Interviewer: What surface does this binder cover?

Designer: Mainly one helix of FixJ, a two-component nitrogen fixation transcriptional regulator from Pelagibacterium, along with nearby loops and a strand. Every structure here is predicted, and every verdict on binding is computed from those structures rather than measured.

Interviewer: The target sequence is: MTNDFLIHIVDDEEPVRQSLAFLLAASGWRSRKYASATEFLATAEDLEDACLITDLKMSEMNGIDLLRRLRKNGHALPVIVVTGHGDIMAAVDAMKAGASDFIEKPFSEEVMLATLTRVCNAAQEENQARHQRQAAREKLESLSARETQVLEGIINGLPNKAIARNLGLSPRTVEVYRATIMTKMHAHSLAELVRMTVQGSDQYPTPDQSGHTEIK

The starting design, an 89-residue minibinder, is: SEEERERRKLLRAAAKAFRKFLKKNEDKIKSLKDFKKLVKEFRKEYKKIHGDPKANDEANEILDYLEENLATMSDEKLLEFLEEYLQFD

Structure prediction before any mutation:
């Protein structure tokens, strides 16, 4: 459950902000409210494990401009755009700009909460994957040049004797390197080691690629 | 946890009951004073129906949150808030 995500609410009409904040509070979601996109950009914190709900039409900076600014500044948090009836072209523009979803007024409690749950769950999975990739990358960077060479042989499916021959080492020395690599990577199986190596390396594409990619 | 799940269940039940109560009494709300009076009535009626202290604690908690956030609203803004909030059904 992702109810520990912080929901940022941007809308320039106080009654709308308060009604949505109350709806969310009554369902166990925490929120913070902002009267404008400018206020949000100037003051908002806690943008990790968070979601933004923004009205589309606002004075000064509209919801699409806000979304574009967030993406330009490197923020990947999910954004849900709330639209009025008849704003279909603007909703399309919001999705092209990278919004996670849009909701057209009027909407039910059920629609809002289901959308939040889905969007925040997807974001949590992506955040976890990103943290795992970074952790794996840091572990790979801790390996010596020799350990990295042995690791390459391992993930290409080479037996110890082949790795040893290729690197000018004895098979016993390769066994020591394999044990050290498993320890430094905190890997408990060969499958886990391969998964971590793919996660932490730009060299191996994520879909369907471990073990079937070019040997060299 | 089980406790957190139970808490959320009680909270949502209270909020749904409150929204239904507000819809039935919508015509009586013309000011923040009227609204506060109805919130007091709802707390009293909800307590009568629910003998469980946990259910009443959650209802009072969400109503306290609401009253704090609406404390400075003009009567006109309150009526707009009600229009927005009551649409969620």

The first candidate swaps Met73 to Leu and Phe81 to Trp. Met73, in a loop, touches target Glu14 and Gln18; Phe81, in helix 4, covers target Pro15, Gln18, Ser19 and Phe22. Would the modelled complex be more or less stable?

Designer: Far less stable, the prediction says. No reliable binding pose emerges, so contacts cannot explain the loss or single out either swap. The starting design remains our reference, the best so far, on which candidates are built.

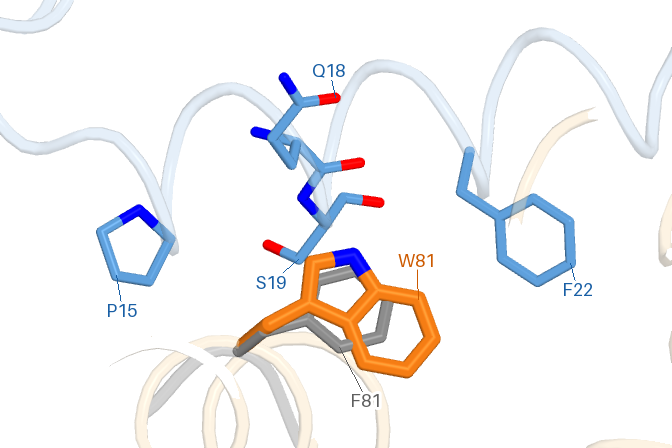
Phe81 to Trp, overlaid on the reference pose, with the old side chain gray, the new one orange, and target Pro15, Gln18, Ser19 and Phe22 blue. These views use one predicted model apiece and draw its polar contacts as dashes; the discussion ignores those that don't recur across predictions.

Interviewer: Take Gln87 to Ser and Phe88 to Tyr, in helix 4. Gln87 grazes target Pro106 and Phe107. Phe88 rests against target Ser19, Leu23 and Phe107, with a backbone-to-backbone hydrogen bond to Glu109. Is predicted binding up, down or flat?

Designer: Up, in the model. Tyr88 keeps those contacts and adds hydrogen bonds to target Ser19 and the Leu20 backbone, while Ser87 only brushes Phe107. The hydroxyl plausibly satisfies polar groups beside a greasy patch, though the swaps aren't separated. Both enter the reference.

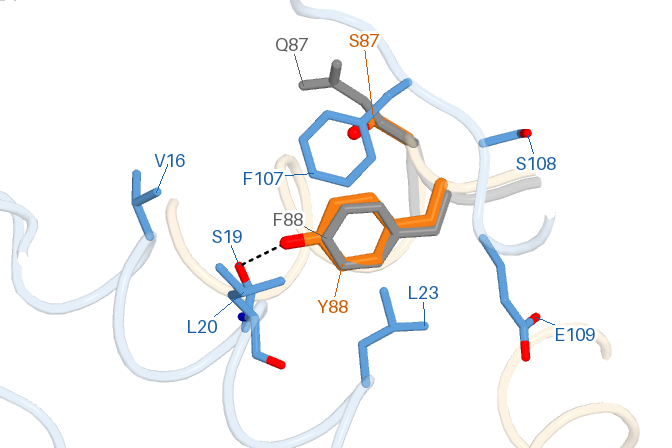
Phe88 to Tyr and Gln87 to Ser, with target Ser19, Leu20, Leu23, Phe107 and Glu109.

Interviewer: Is it predicted to bind better or worse after Asn69 to Gln and Tyr88 to Ile? Asn69, in helix 3, hydrogen-bonds to target Lys33, and Tyr88 makes the bonds just described.

Designer: Worse, in the model. Gln69 still reaches target Lys33. Ile88 contacts target Leu23, Phe107, Ser108 and Glu109 but loses the tyrosine's hydrogen bonds, a likely cost, though neither swap is tested alone.

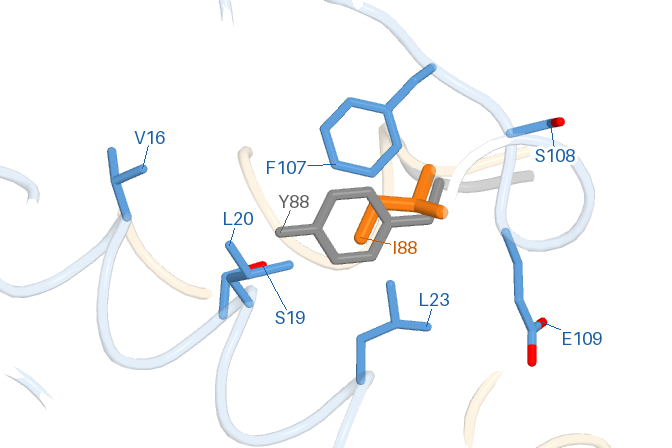
Tyr88 to Ile, with target Ser19, Leu23, Phe107, Ser108 and Glu109.

Interviewer: In binder helix 1, Arg8 touches target Asn3, and Leu11 touches target Ala26. With Arg8 to Tyr and Leu11 to Phe, would the modelled complex be more or less stable?

Designer: Much less stable, by prediction, with no dependable placement of the binder. Two aromatic rings may be hard to accommodate at this edge, but that is a guess.

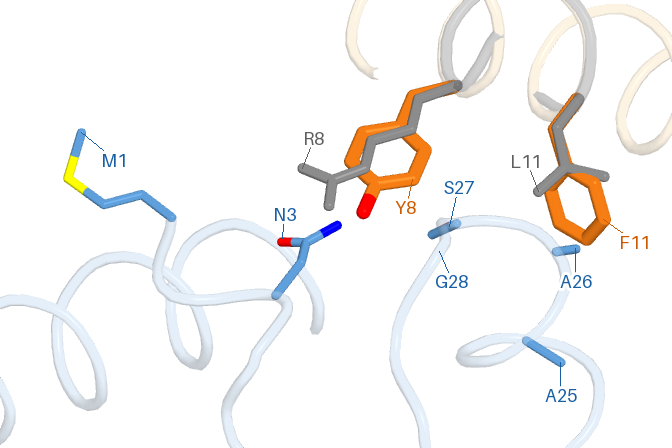
Arg8 to Tyr and Leu11 to Phe, overlaid on the reference pose near target Asn3 and Ala26.

Interviewer: Up, down or flat after Leu66 to Met and Phe81 to Leu? Leu66, in helix 3, meets target Phe22, which Phe81 covers along with Pro15, Gln18 and Ser19.

Designer: Predicted binding is sharply down, and the pose is uncertain. Leucine offers less surface than an aromatic ring and methionine is flexible, so the packing around target Phe22 may loosen.

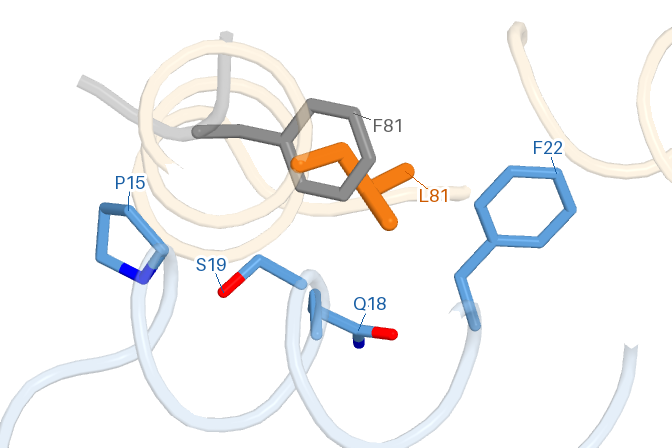
Phe81 to Leu, overlaid on the reference pose against target Pro15, Gln18, Ser19 and Phe22.

Interviewer: In helix 4, Lys77 forms a salt bridge with target Glu14 and touches Pro15, while Glu84 lies against target Val16 and Ser19. Better or worse after Lys77 to Val and Glu84 to Asp?

Designer: Far worse, apparently: no convincing complex is predicted. Aspartate has a shorter reach, and both new residues suit helices less well, so either could contribute.

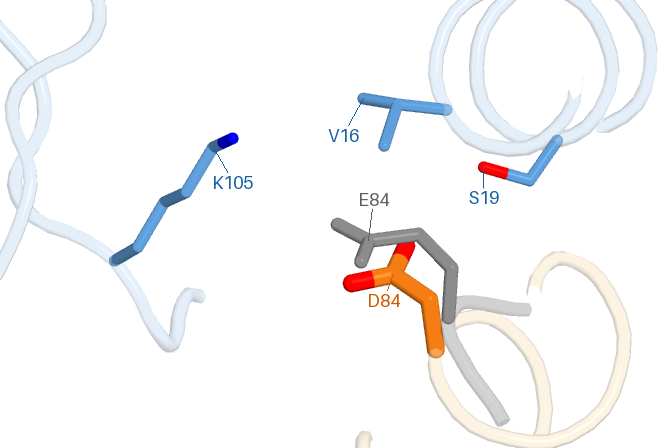
Glu84 to Asp, overlaid on the reference pose near target Val16, Ser19 and Lys105.

Interviewer: Consider Arg19 to Glu and Tyr88 to Phe. Arg19, in helix 1, forms a salt bridge with target Glu109; Tyr88 bonds to target Ser19, Leu20 and Glu109. Is the predicted complex more or less stable?

Designer: Far less stable, as computed, without a trustworthy pose. The starting design docks with Phe88, so suspicion falls on Glu19, which would face a like charge.

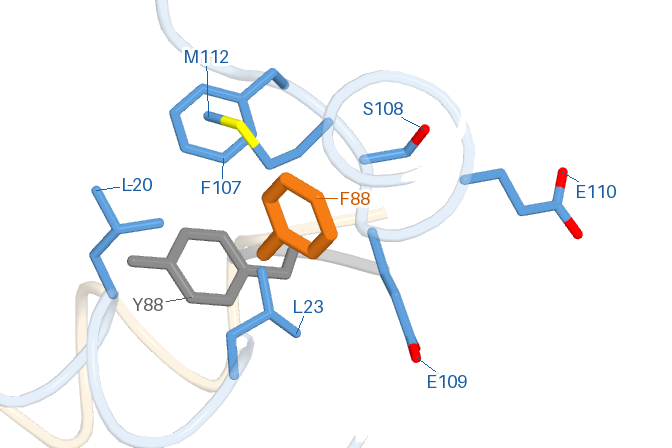
Tyr88 to Phe, overlaid on the reference pose near target Leu20, Leu23, Phe107 and Glu109.

Interviewer: In helix 3, Tyr65 touches target Phe22 and Ala25, and Leu66 shares Phe22. Up, down or flat after Tyr65 to Phe and Leu66 to Ala?

Designer: Down, the model suggests. Phe65 keeps both contacts and adds target Ala21, and Ala66 still meets Phe22. The contacts don't explain the drop, though alanine presumably buries less of that ring.

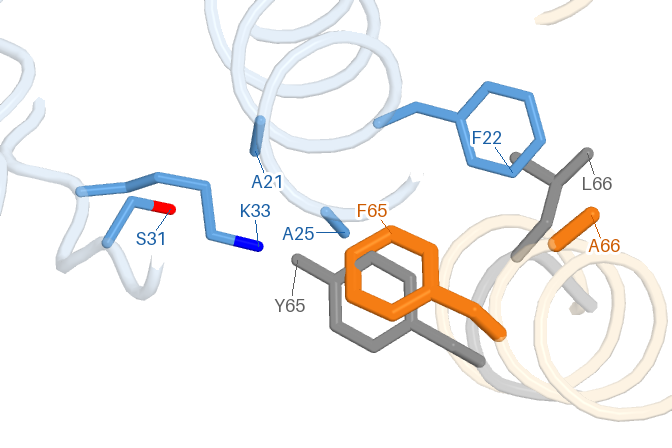
Tyr65 to Phe and Leu66 to Ala, with target Ala21, Phe22 and Ala25.

Interviewer: Is it expected to bind better or worse after Ile62 to Gln and Glu84 to Gln? Ile62, in helix 3, sits on target Phe22, Ala25 and Ala26, and Glu84 on target Val16 and Ser19.

Designer: Much worse is the prediction, and the binder finds no clear position. A polar amide probably suits the greasy patch under Ile62 poorly, though losing the charge at 84 may also matter.

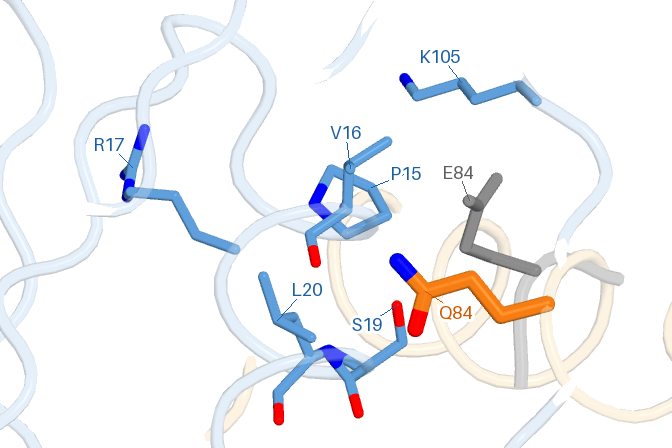
Glu84 to Gln, overlaid on the reference pose near target Val16, Ser19 and Lys105.

Interviewer: Now Ile62 to Glu and Phe81 to Glu, replacing two side chains that flank target Phe22. More or less stable?

Designer: Far less stable in the prediction, which gives no reliable arrangement. Burying carboxylates against a largely nonpolar surface would be costly, because they must shed water.

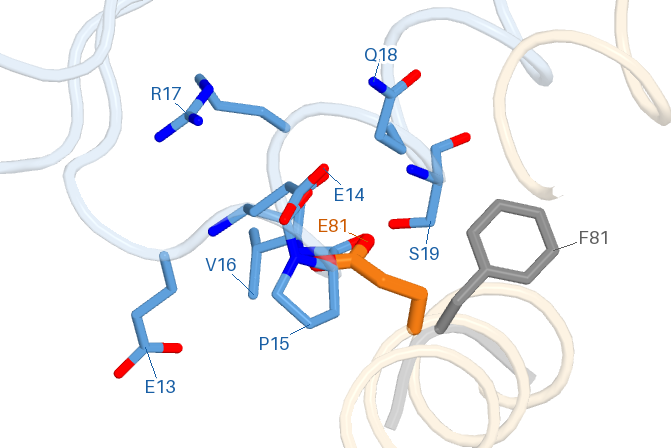
Phe81 to Glu, overlaid on the reference pose near target Glu14, Pro15, Gln18 and Ser19.

Interviewer: Leu66 touches target Phe22, and Tyr88 nestles against target Leu23 and Phe107. Up, down or flat after Leu66 to Phe and Tyr88 to Arg?

Designer: Steeply down, as modelled, with the pose unresolved. Phe66 might crowd the target's ring, and Arg88 brings charge to a site that seems to prefer an aromatic residue.

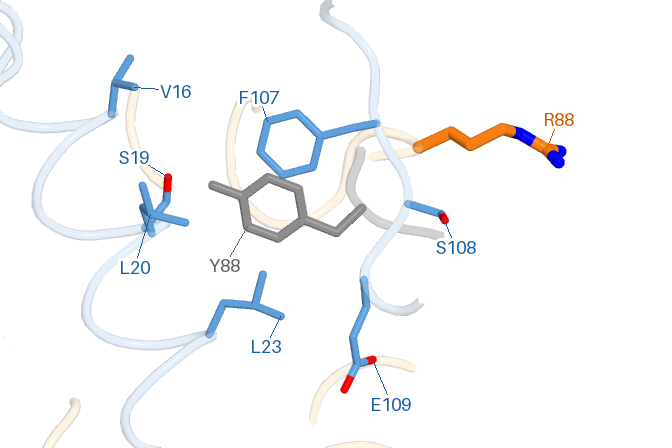
Tyr88 to Arg, overlaid on the reference pose near target Ser19, Leu23, Phe107 and Glu109.

Interviewer: Better or worse after Glu84 to Tyr and Ser87 to Lys? Glu84 contacts target Val16 and Ser19, while Ser87 skims target Phe107.

Designer: Far worse, according to the prediction. Tyr84 hydrogen-bonds to target Glu13 and rests on Pro15 and Val16, and Lys87 still skims target Phe107. Binder Arg19 loses packing against target Glu109, as does binder Tyr85 against Leu23, but these shifts hardly explain so large a drop.

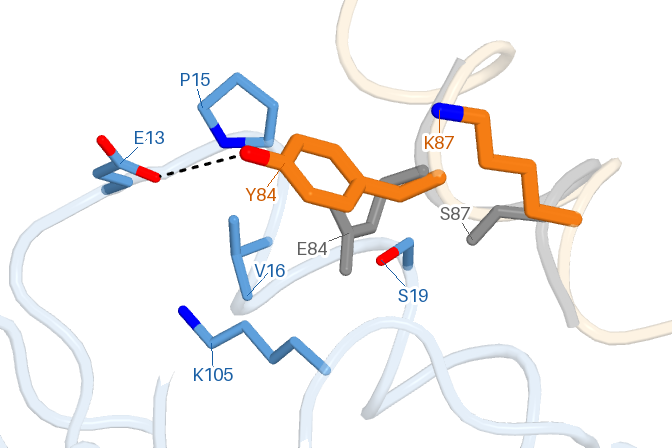
Glu84 to Tyr and Ser87 to Lys, with target Glu13, Pro15, Val16 and Ser19.

Interviewer: Glu26, in helix 1, has no lasting target contact, and Glu80, in helix 4, touches target Pro15. With Glu26 to Arg and Glu80 to Lys, is the modelled complex more or less stable?

Designer: More stable, by prediction, and both swaps join the reference. Lys80 still touches Pro15 and Arg26 has no steady partner, so contacts don't explain the gain. Added positive charge may complement the target's acidic Glu13 and Glu14.

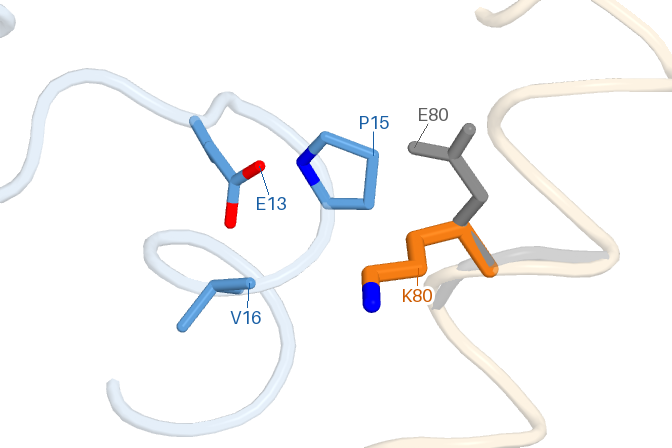
Glu80 to Lys, with target Glu13, Pro15 and Val16.

Interviewer: Up, down or flat after Lys77 to Glu and Leu82 to Val? Lys77 pairs with target Glu14 and touches Pro15; Leu82, also in helix 4, makes no consistent target contact.

Designer: Flat, as computed, so the reference stays. Glu77 keeps Pro15 but sits near the like charge of Glu14, while binder Asn69 and Met73 gain packing on target Gln18 and Pro15, respectively. The salt bridge appears dispensable here.

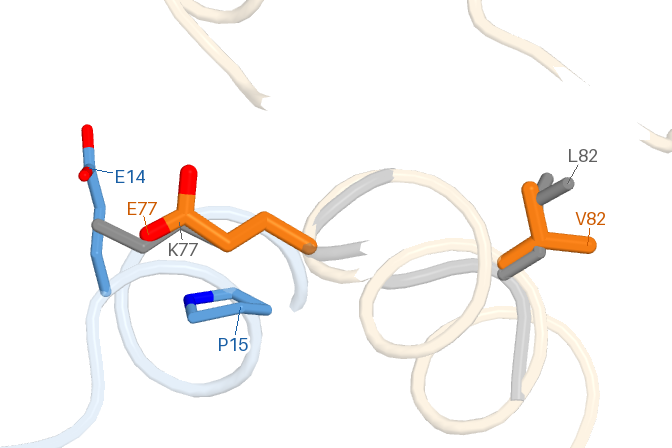
Lys77 to Glu and Leu82 to Val, with target Glu14 and Pro15.

Interviewer: In helix 1, Arg12 grazes target Ala26 and Ser27, and Lys16 has no regular target partner. Better or worse after Arg12 to Leu and Lys16 to Arg?

Designer: Much worse, the model says. The binder adopts a different pose, with both new residues just brushing target His85. The faint original contacts don't explain that move.

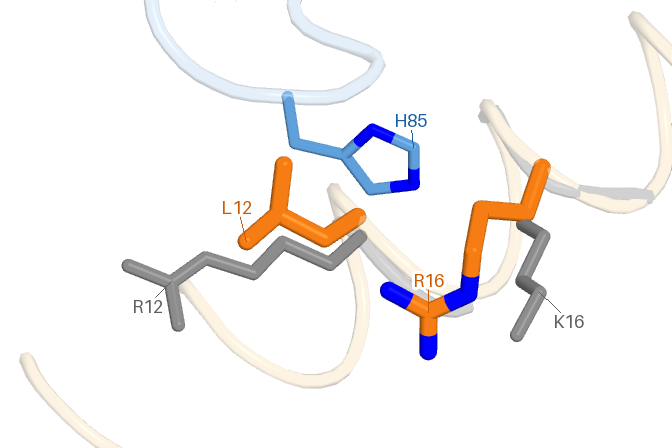
Arg12 to Leu and Lys16 to Arg near target His85, with the reference binder overlaid on the candidate's pose.

Interviewer: Ala13, in helix 1, has no steady target contact, while Phe81 covers target Pro15, Gln18, Ser19 and Phe22. With Ala13 to Glu and Phe81 to Trp, more or less stable?

Designer: About equally stable in the prediction, so neither is kept. Trp81 covers the same residues, though binder Leu70 loses target Gln18 and binder Tyr85 loses Leu23. Tryptophan apparently fits, which casts suspicion on Met73 to Leu in the first candidate, although the backgrounds differ.

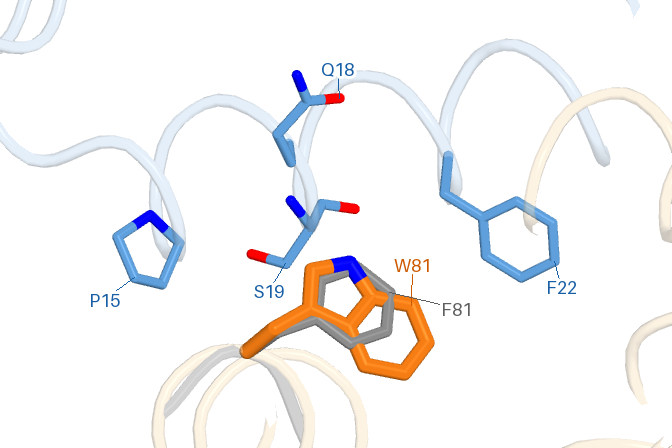
Phe81 to Trp, with target Pro15, Gln18, Ser19 and Phe22.

Interviewer: Which design comes out best overall?

Designer: The one carrying Glu26 to Arg, Glu80 to Lys, Gln87 to Ser and Phe88 to Tyr. It is predicted to bind better than the start, with a confidently modelled interface.

Its sequence is: SEEERERRKLLRAAAKAFRKFLKKNRDKIKSLKDFKKLVKEFRKEYKKIHGDPKANDEANEILDYLEENLATMSDEKLLKFLEEYLSYD

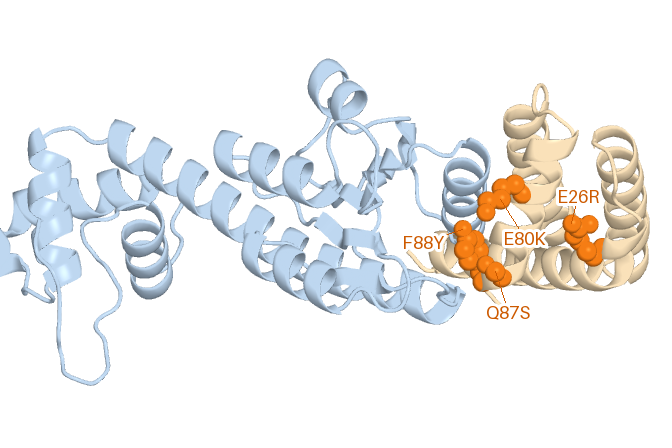
The whole final complex, with the target pale blue, the binder pale orange, and side chains that differ from the start as orange spheres.

Interviewer: What does this target want from a binder?

Designer: The predictions favor hydrophobic cover for target Phe22, supplied by binder Phe18, Ile62, Tyr65, Leu66, Phe81 and Tyr85, with an aromatic ring at 81. At binder position 88 they favor tyrosine, which packs against target Leu23 and Phe107 while hydrogen-bonding to Ser19 and the Leu20 backbone. Around that core, they favor Arg19 opposite target Glu109, and the binder's Arg26 and Lys80 as a pair.

They disfavor polar or charged replacements in the core, and every candidate altering binder Leu66 or Glu84 fares worse. Met73 and the helix 1 edge around Leu11 and Arg12 also look best left alone. Because the swaps come in pairs, these preferences at single positions remain inferences.